The target is a DnaB helicase-like protein from Morganellaceae.

Target sequence: MNVYDLEMAVISGLLSGGATPDAYDVLAILPDEAFSSVHLRRVYGEIKKQALSSAIIDPFFIADAMGEERGILANLLELAKTPVWRANLKGYAEKVMRYWRVRQVTDLINRYQQELCSDF

Starting nanobody, numbered sequentially along the chain: QVQLQESGGGSVQAGGSLRLSCVASGSISSLYSIDWYRQAPGKQRELVAGIFRPWFTLYGDFVKGRFTISRDNAKNTVYLQMDSLKPEDTAVYYCAAEKLDGGIIPYRYWGHGTQVTVSS

Backbone model:
Amino acid sequence: MNVYDLEMAVISGLLSGGATPDAYDVLAILPDEAFSSVHLRRVYGEIKKQALSSAIIDPFFIADAMGEERGILANLLELAKTPVWRANLKGYAEKVMRYWRVRQVTDLINRYQQELCSDF
Amino acid sequence: QVQLQESGGGSVQAGGSLRLSCVASGSISSLYSIDWYRQAPGKQRELVAGIFRPWFTLYGDFVKGRFTISRDNAKNTVYLQMDSLKPEDTAVYYCAAEKLDGGIIPYRYWGHGTQVTVSS
Repeated sequence: MNVYDLEMAVISGLLSGGATPDAYDVLAILPDEAFSSVHLRRVYGEIKKQALSSAIIDPFFIADAMGEERGILANLLELAKTPVWRANLKGYAEKVMRYWRVRQVTDLINRYQQELCSDF
Repeated sequence: QVQLQESGGGSVQAGGSLRLSCVASGSISSLYSIDWYRQAPGKQRELVAGIFRPWFTLYGDFVKGRFTISRDNAKNTVYLQMDSLKPEDTAVYYCAAEKLDGGIIPYRYWGHGTQVTVSS
């Protein structure tokens, strides 16, 4: 299971499970930036917005709010069909967070190496 | 190594249509997304449309249903059908692809771009 599979598992678990205590635990710990996929990041951002403002996680309301009517609802419903064990939602989110921290460290190391090479 | 070759750019009158093509070659078996971005002079590069995991399409807010992205897996080609073109759509259009390194780090490969010019 790669990082995109884990990101999709988080989104699927949120869309299919709704605004549960586990969903709010995930929303509290997992920032938008932790999603490497631009597609999944935009969906997650709207999920978080509506869960916090309206206590609802529903693909129909999310698609409507995203304002991109061409196929967005169908894409969200397809995401929600992705098989996941909802009891593992927090576990998926923690793995997404861990991979994001790896990427942050890798990016920092690469930037530092570039700075050292430039100065010499 | 992933090589991306764009084609189909050109000049059209406002209200006209163009179809862009992006052919992917090289180590393409593990591509996760193929997307179109655009950049007008003095502006930042912005997402036009993308396909993530061949079934999840996403469009930039400015598209407003005017563009359609599609994929022909047999030809490793992604198309952008652009209809109802406006002068504001004038930009260099870039194909981009994402691939995971080690299942963790996304790499993005870029094509050289194709110019689209829309006259009033």

All structures and effects on binding here are computational predictions, not measurements.

## Variant 1: Y32F, I51T, I105T

Together, Y32F, I51T and I105T are predicted to be binding-neutral. In CDR1, F32 still rests against target Y4 but, lacking a hydroxyl, loses the hydrogen bond to target N2, which therefore looks dispensable. Binder position 51 remains peripheral, and the smaller T105 only grazes target R103. We keep the starting design.

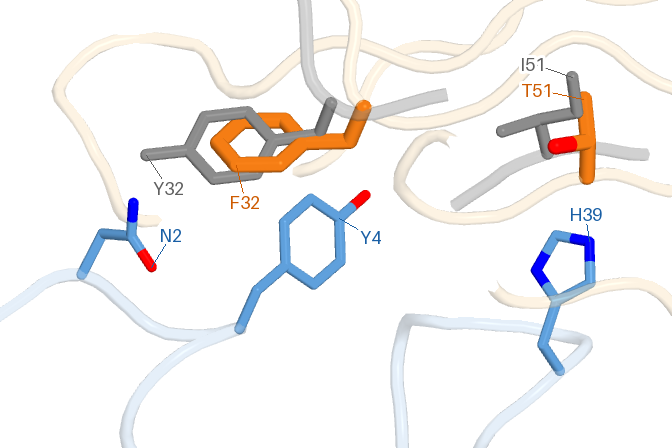
Y32F and I51T near target N2, Y4 and H39, with old side chains gray, new ones orange and target residues blue. Throughout, dashed lines are the polar contacts of just the one model drawn; only those that persist from model to model count as bonds in the text.

## Variant 2: R53S, L58Y

The binder bearing R53S and L58Y in CDR2 is predicted to underperform the starting design. Serine cannot reproduce R53's salt bridge to target D5, and tyrosine may crowd the spot where L58 meets target H39 and R42. Without a reliable pose, both explanations are guesses.

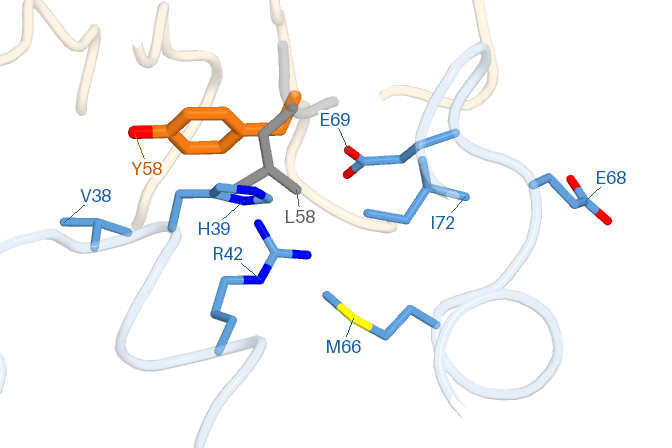
L58Y among target V38, H39, R42 and M66.

## Variant 3: F56W, Y59S, L100R

With F56W, Y59S and L100R, modelled association is disfavored relative to the start. The new pose is uncertain, but F56 originally sits among target H39, L40, V43, N75 and L79, where tryptophan may be too large. The other replacements disturb Y59, whose backbone bonds to target R42, and put a charge where L100 covers target N2, V3 and Y4.

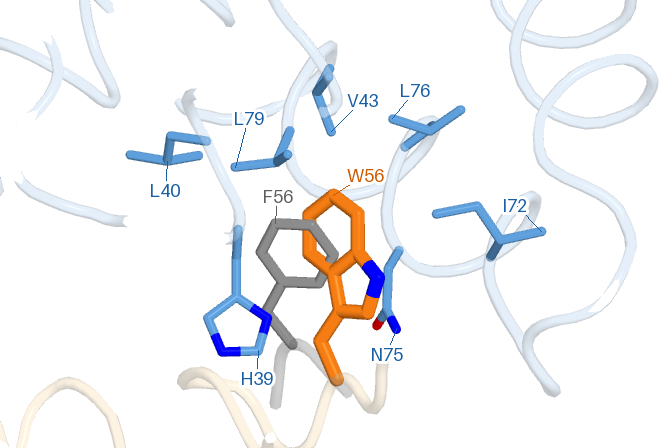
F56W among target H39, L40, V43, N75 and L79.

## Variant 4: T57I, G103E

With T57I and G103E, the predicted grip tightens. In CDR2, I57 gives up threonine's side-chain hydrogen bond to target N75 but keeps the backbone one. In CDR3, E103 preserves the backbone pairing with target V3 and adds packing against target N2, a plausible source of the gain. Binder W55 also reaches target N75, while binder I105 and P106 leave target R103. Both replacements carry forward.

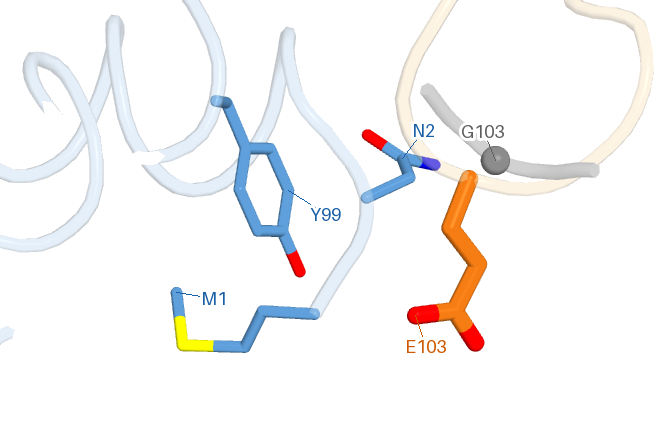
G103E beside target M1, N2 and Y99.

## Variant 5: R53K, D101L, G102N

R53K, D101L and G102N are a computed gain for binding. Binder R53 by now only skims target D5 and M8, whereas K53 settles against that methionine, and the backbone of binder F56 gains a hydrogen bond to target H39. CDR3 positions 101 and 102 make no lasting contact before or after, so any contribution is probably indirect. All three carry forward.

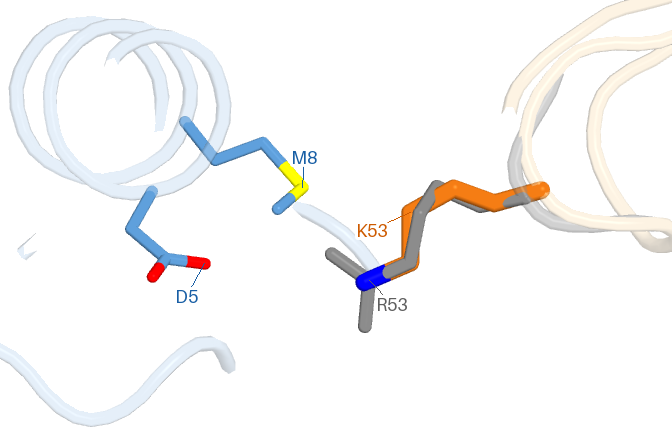
R53K beside target D5 and M8.

## Variant 6: Y32T, Y59P

The binder bearing Y32T and Y59P is predicted to fall far short of the best design so far. T32 loses the bond to target N2, but so did the tolerated F32. P59 keeps its backbone bond to target R42 and touches target I72. More suggestively, binder G50 and F56 both lose backbone bonds to target H39, perhaps because proline distorts CDR2.

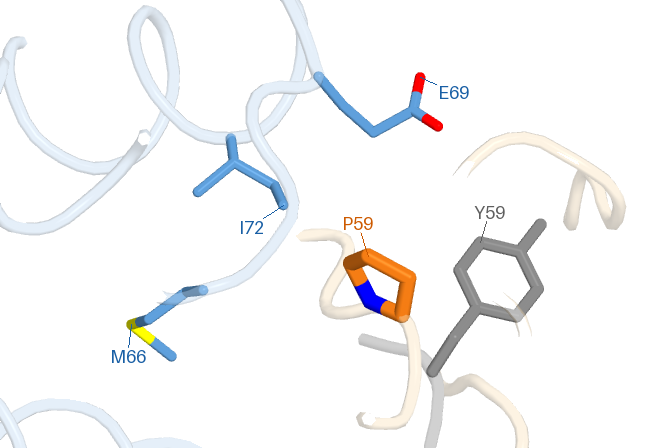
Y59P near target M66, E69 and I72.

## Variant 7: D35S, F52P

For the binder carrying D35S and F52P, predicted association is strongly disfavored. The F52 ring lies against target Y4, S37, H39 and L40; proline holds none of these, and the pose shifts. Binder D35 only brushed target H39, so losing the ring is the likelier cause.

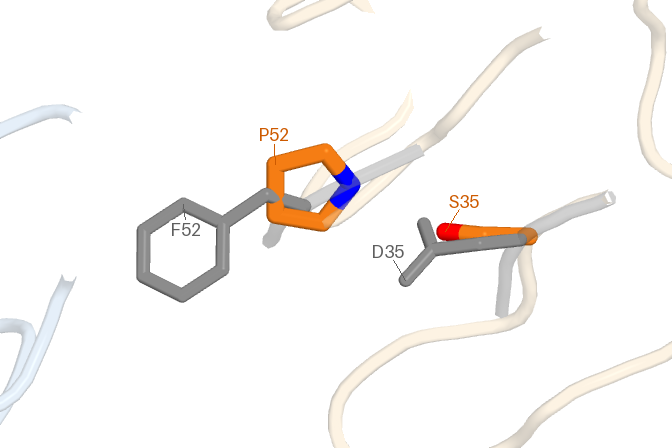
F52P and D35S, with the old binder laid onto the new pose.

## Variant 8: G50P, I104K

With G50P and I104K, the modelled grip loosens sharply, and no dependable pose emerges. Proline may disrupt G50's backbone bond to target H39, while lysine brings charge to I104's hydrophobic contact with target Y99 and V102.

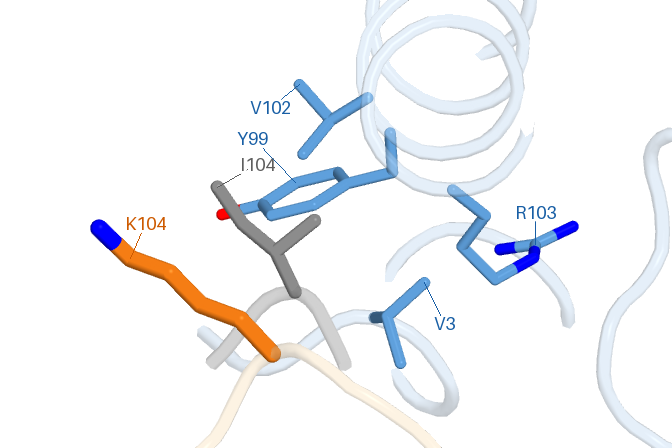
I104K near target V3, Y99, V102 and R103.

## Variant 9: G50D, F56S, Y59F

G50D, F56S and Y59F are a predicted loss for binding. The pose shifts, binder positions 50 and 56 lose their backbone bonds to target H39, and position 59 loses its bond to target R42. Serine is probably too small to replace a ring that reached target V43 and L79.

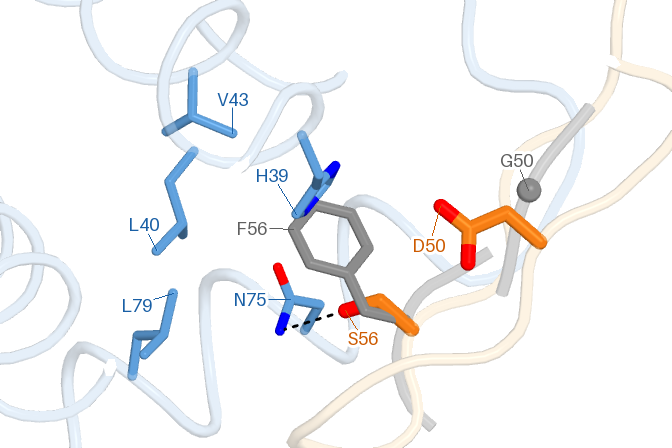
F56S and G50D near target H39, V43, N75 and L79.

## Variant 10: F52Y, F56S, L58V

The binder bearing F52Y, F56S and L58V is expected to underperform the best design so far. In a shifted pose, Y52 retains only target H39, S56 retains only target N75, and V58 moves from target V38, H39 and R42 to I72 and N75. CDR2's hydrophobic cluster apparently no longer fits its original site.

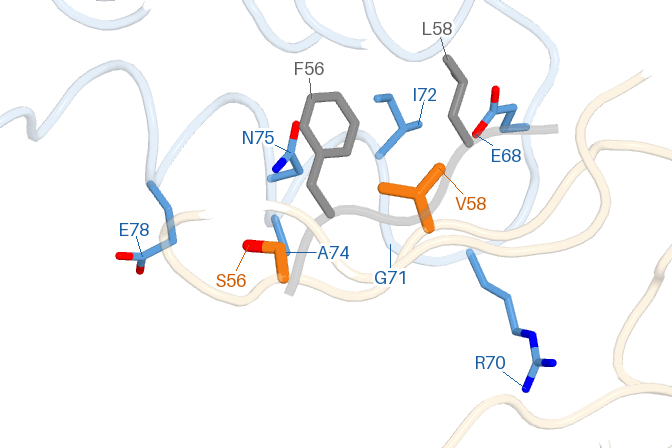
F56S and L58V near target G71, I72, N75 and E78.

## Variant 11: S33A, I34L, P54G

With S33A, I34L and P54G, computed association is favored over the best design so far. None of these positions steadily touches the target before or after, so direct contacts do not explain the gain. The loops may settle differently: binder I57 regains a backbone bond to target N75, lost in variant 5, and binder P106 meets target S36. All three carry forward.

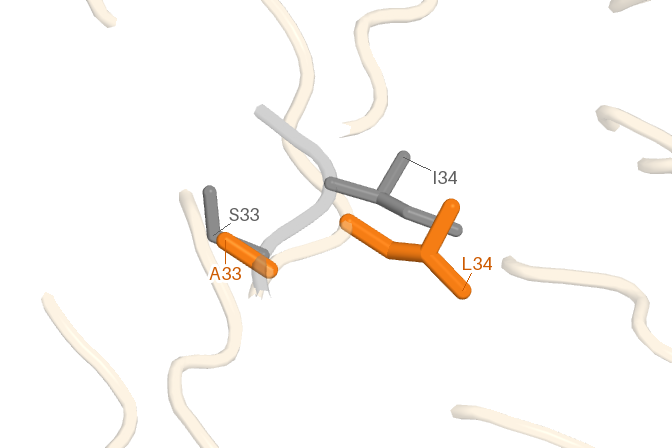
S33A and I34L in the binder.

## Variant 12: E103D, I104V, I105Y

With E103D, I104V and I105Y, the predicted grip neither tightens nor loosens. The shorter D103 and V104 preserve their predecessors' contacts. Y105 extends beyond target T106 to R103 and D107, hydrogen-bonding to the latter, yet the set brings no net benefit and is not kept.

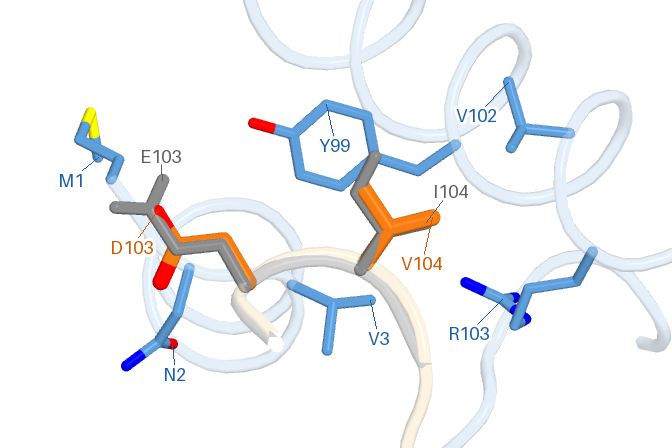
I104V and E103D near target N2, V3, Y99 and V102.

## Variant 13: I57V, R108T

With I57V and R108T, predicted affinity probably stays level. Valine keeps the backbone bond to target N75, and binder R108 in CDR3 had only a glancing contact with target V38 to lose. Neither replacement is kept.

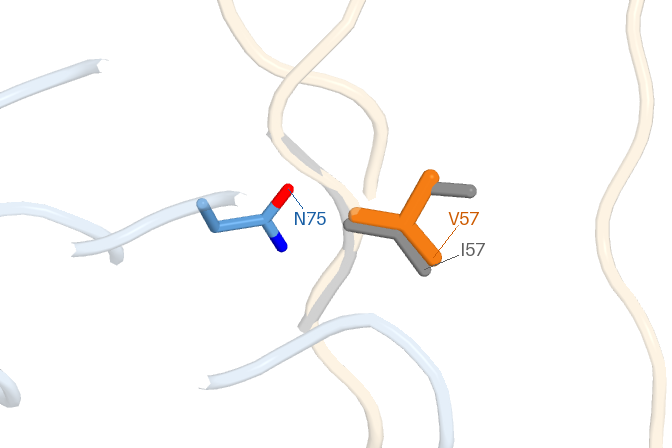
I57V beside target N75.

## Variant 14: D35L, F52H, K53M

D35L, F52H and K53M are a large predicted loss. No trustworthy pose shows why. The more polar histidine may poorly replace F52 against target Y4, M8 and L40, although changing K53, also against target M8, or the peripheral D35 could contribute.

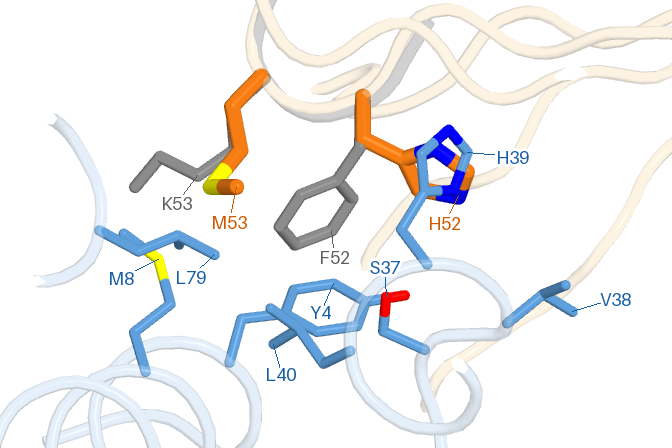
F52H and K53M laid onto the earlier design's pose, near target Y4, M8, H39 and L40.

## Variant 15: I57T, E103G, R108K

The binder bearing I57T, E103G and R108K is predicted to underperform the best design so far. Backbone bonds to target N75 and V3 survive, but G103 loses the packing on target N2. Since binder position 108 hardly engages, this reversal supports the pair from variant 4 without separating them. A new salt bridge from binder K53 to target D5 does not compensate.

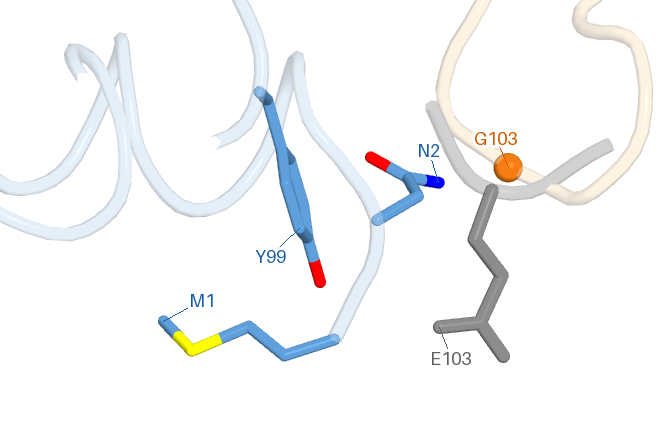
E103G beside target M1, N2 and Y99.

## Variant 16: F52S, W55M, I104L

With F52S, W55M and I104L, modelled association is strongly disfavored. S52 touches only target H39. M55 trades tryptophan's packing across target N75, E78 and L79 for a backbone bond to that asparagine, and L104 scarcely reaches target Y99. Losing so much nonpolar contact at once probably explains the drop.

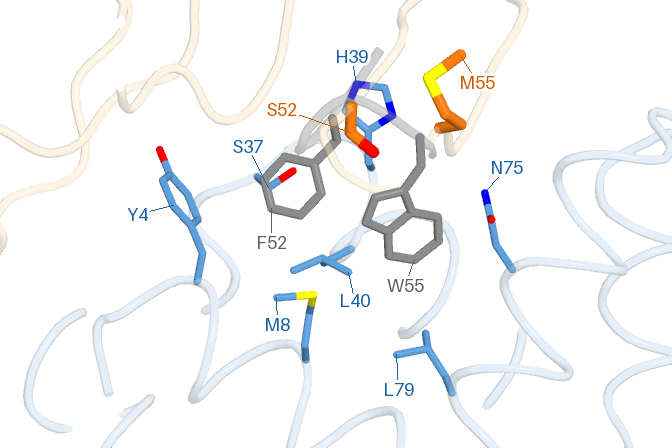
F52S and W55M near target Y4, M8, H39, N75 and L79.

## Variant 17: L58Q, E98L

With L58Q and E98L, the predicted grip loosens greatly. Q58 adds hydrogen bonds to target H39, but the backbones of binder G50 and F56 lose theirs, suggesting that glutamine competes for the histidine. In CDR3, L98 touches target Y4 but cannot hydrogen-bond to it as glutamate did. Either change could be responsible.

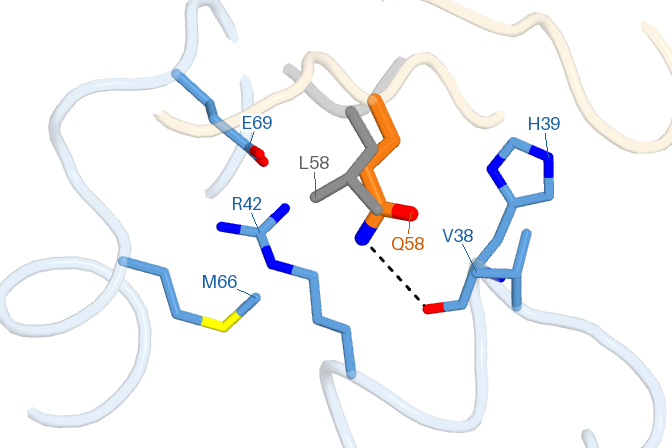
L58Q beside target V38, H39 and R42.

## What this target wants

The best design overall is variant 11, carrying S33A, I34L, R53K, P54G, T57I, D101L, G102N and G103E. Its predicted binding is far better than the start's, with moderate confidence in the interface.

Final sequence: QVQLQESGGGSVQAGGSLRLSCVASGSISSLYALDWYRQAPGKQRELVAGIFKGWFILYGDFVKGRFTISRDNAKNTVYLQMDSLKPEDTAVYYCAAEKLLNEIIPYRYWGHGTQVTVSS

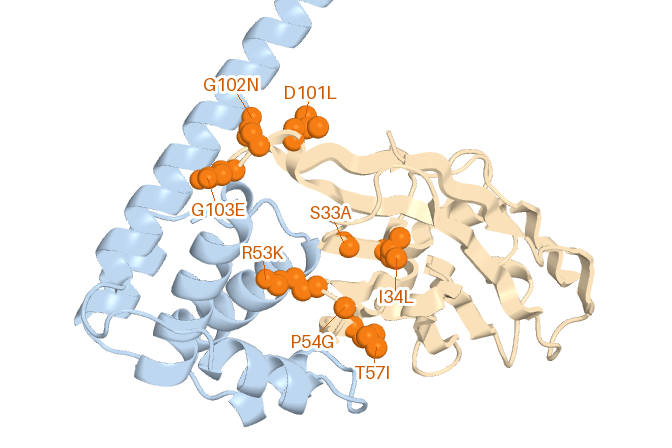
The final complex, with the target pale blue, the binder pale orange and side chains that differ from the start as orange spheres.

The predictions favor a hydrophobic CDR2 gathered around target H39, though every variant changes several residues, so individual roles remain inferences. Binder F52 covers target Y4, M8 and L40, the aromatic W55 and F56 cover target N75 and L79, and the aliphatic L58 lies against target H39 and R42. Glycine suits binder position 50, whose backbone bond to target H39 disappears in many losing variants.

In CDR3, the predictions favor a hydrogen-bond partner for target Y4 at position 98, glutamate or aspartate against target N2 at 103, and isoleucine or valine against target Y99 and V102 at 104. Isoleucine or valine also suits binder position 57, while 105 and 108 appear permissive, and loop residues outside the contact surface are worth varying.

They disfavor sets of replacements that shrink the CDR2 aromatics, make binder position 58 polar, or put proline at 50, 52 or 59. Extra polar contacts, including a salt bridge to target D5, do not by themselves ensure better predicted binding.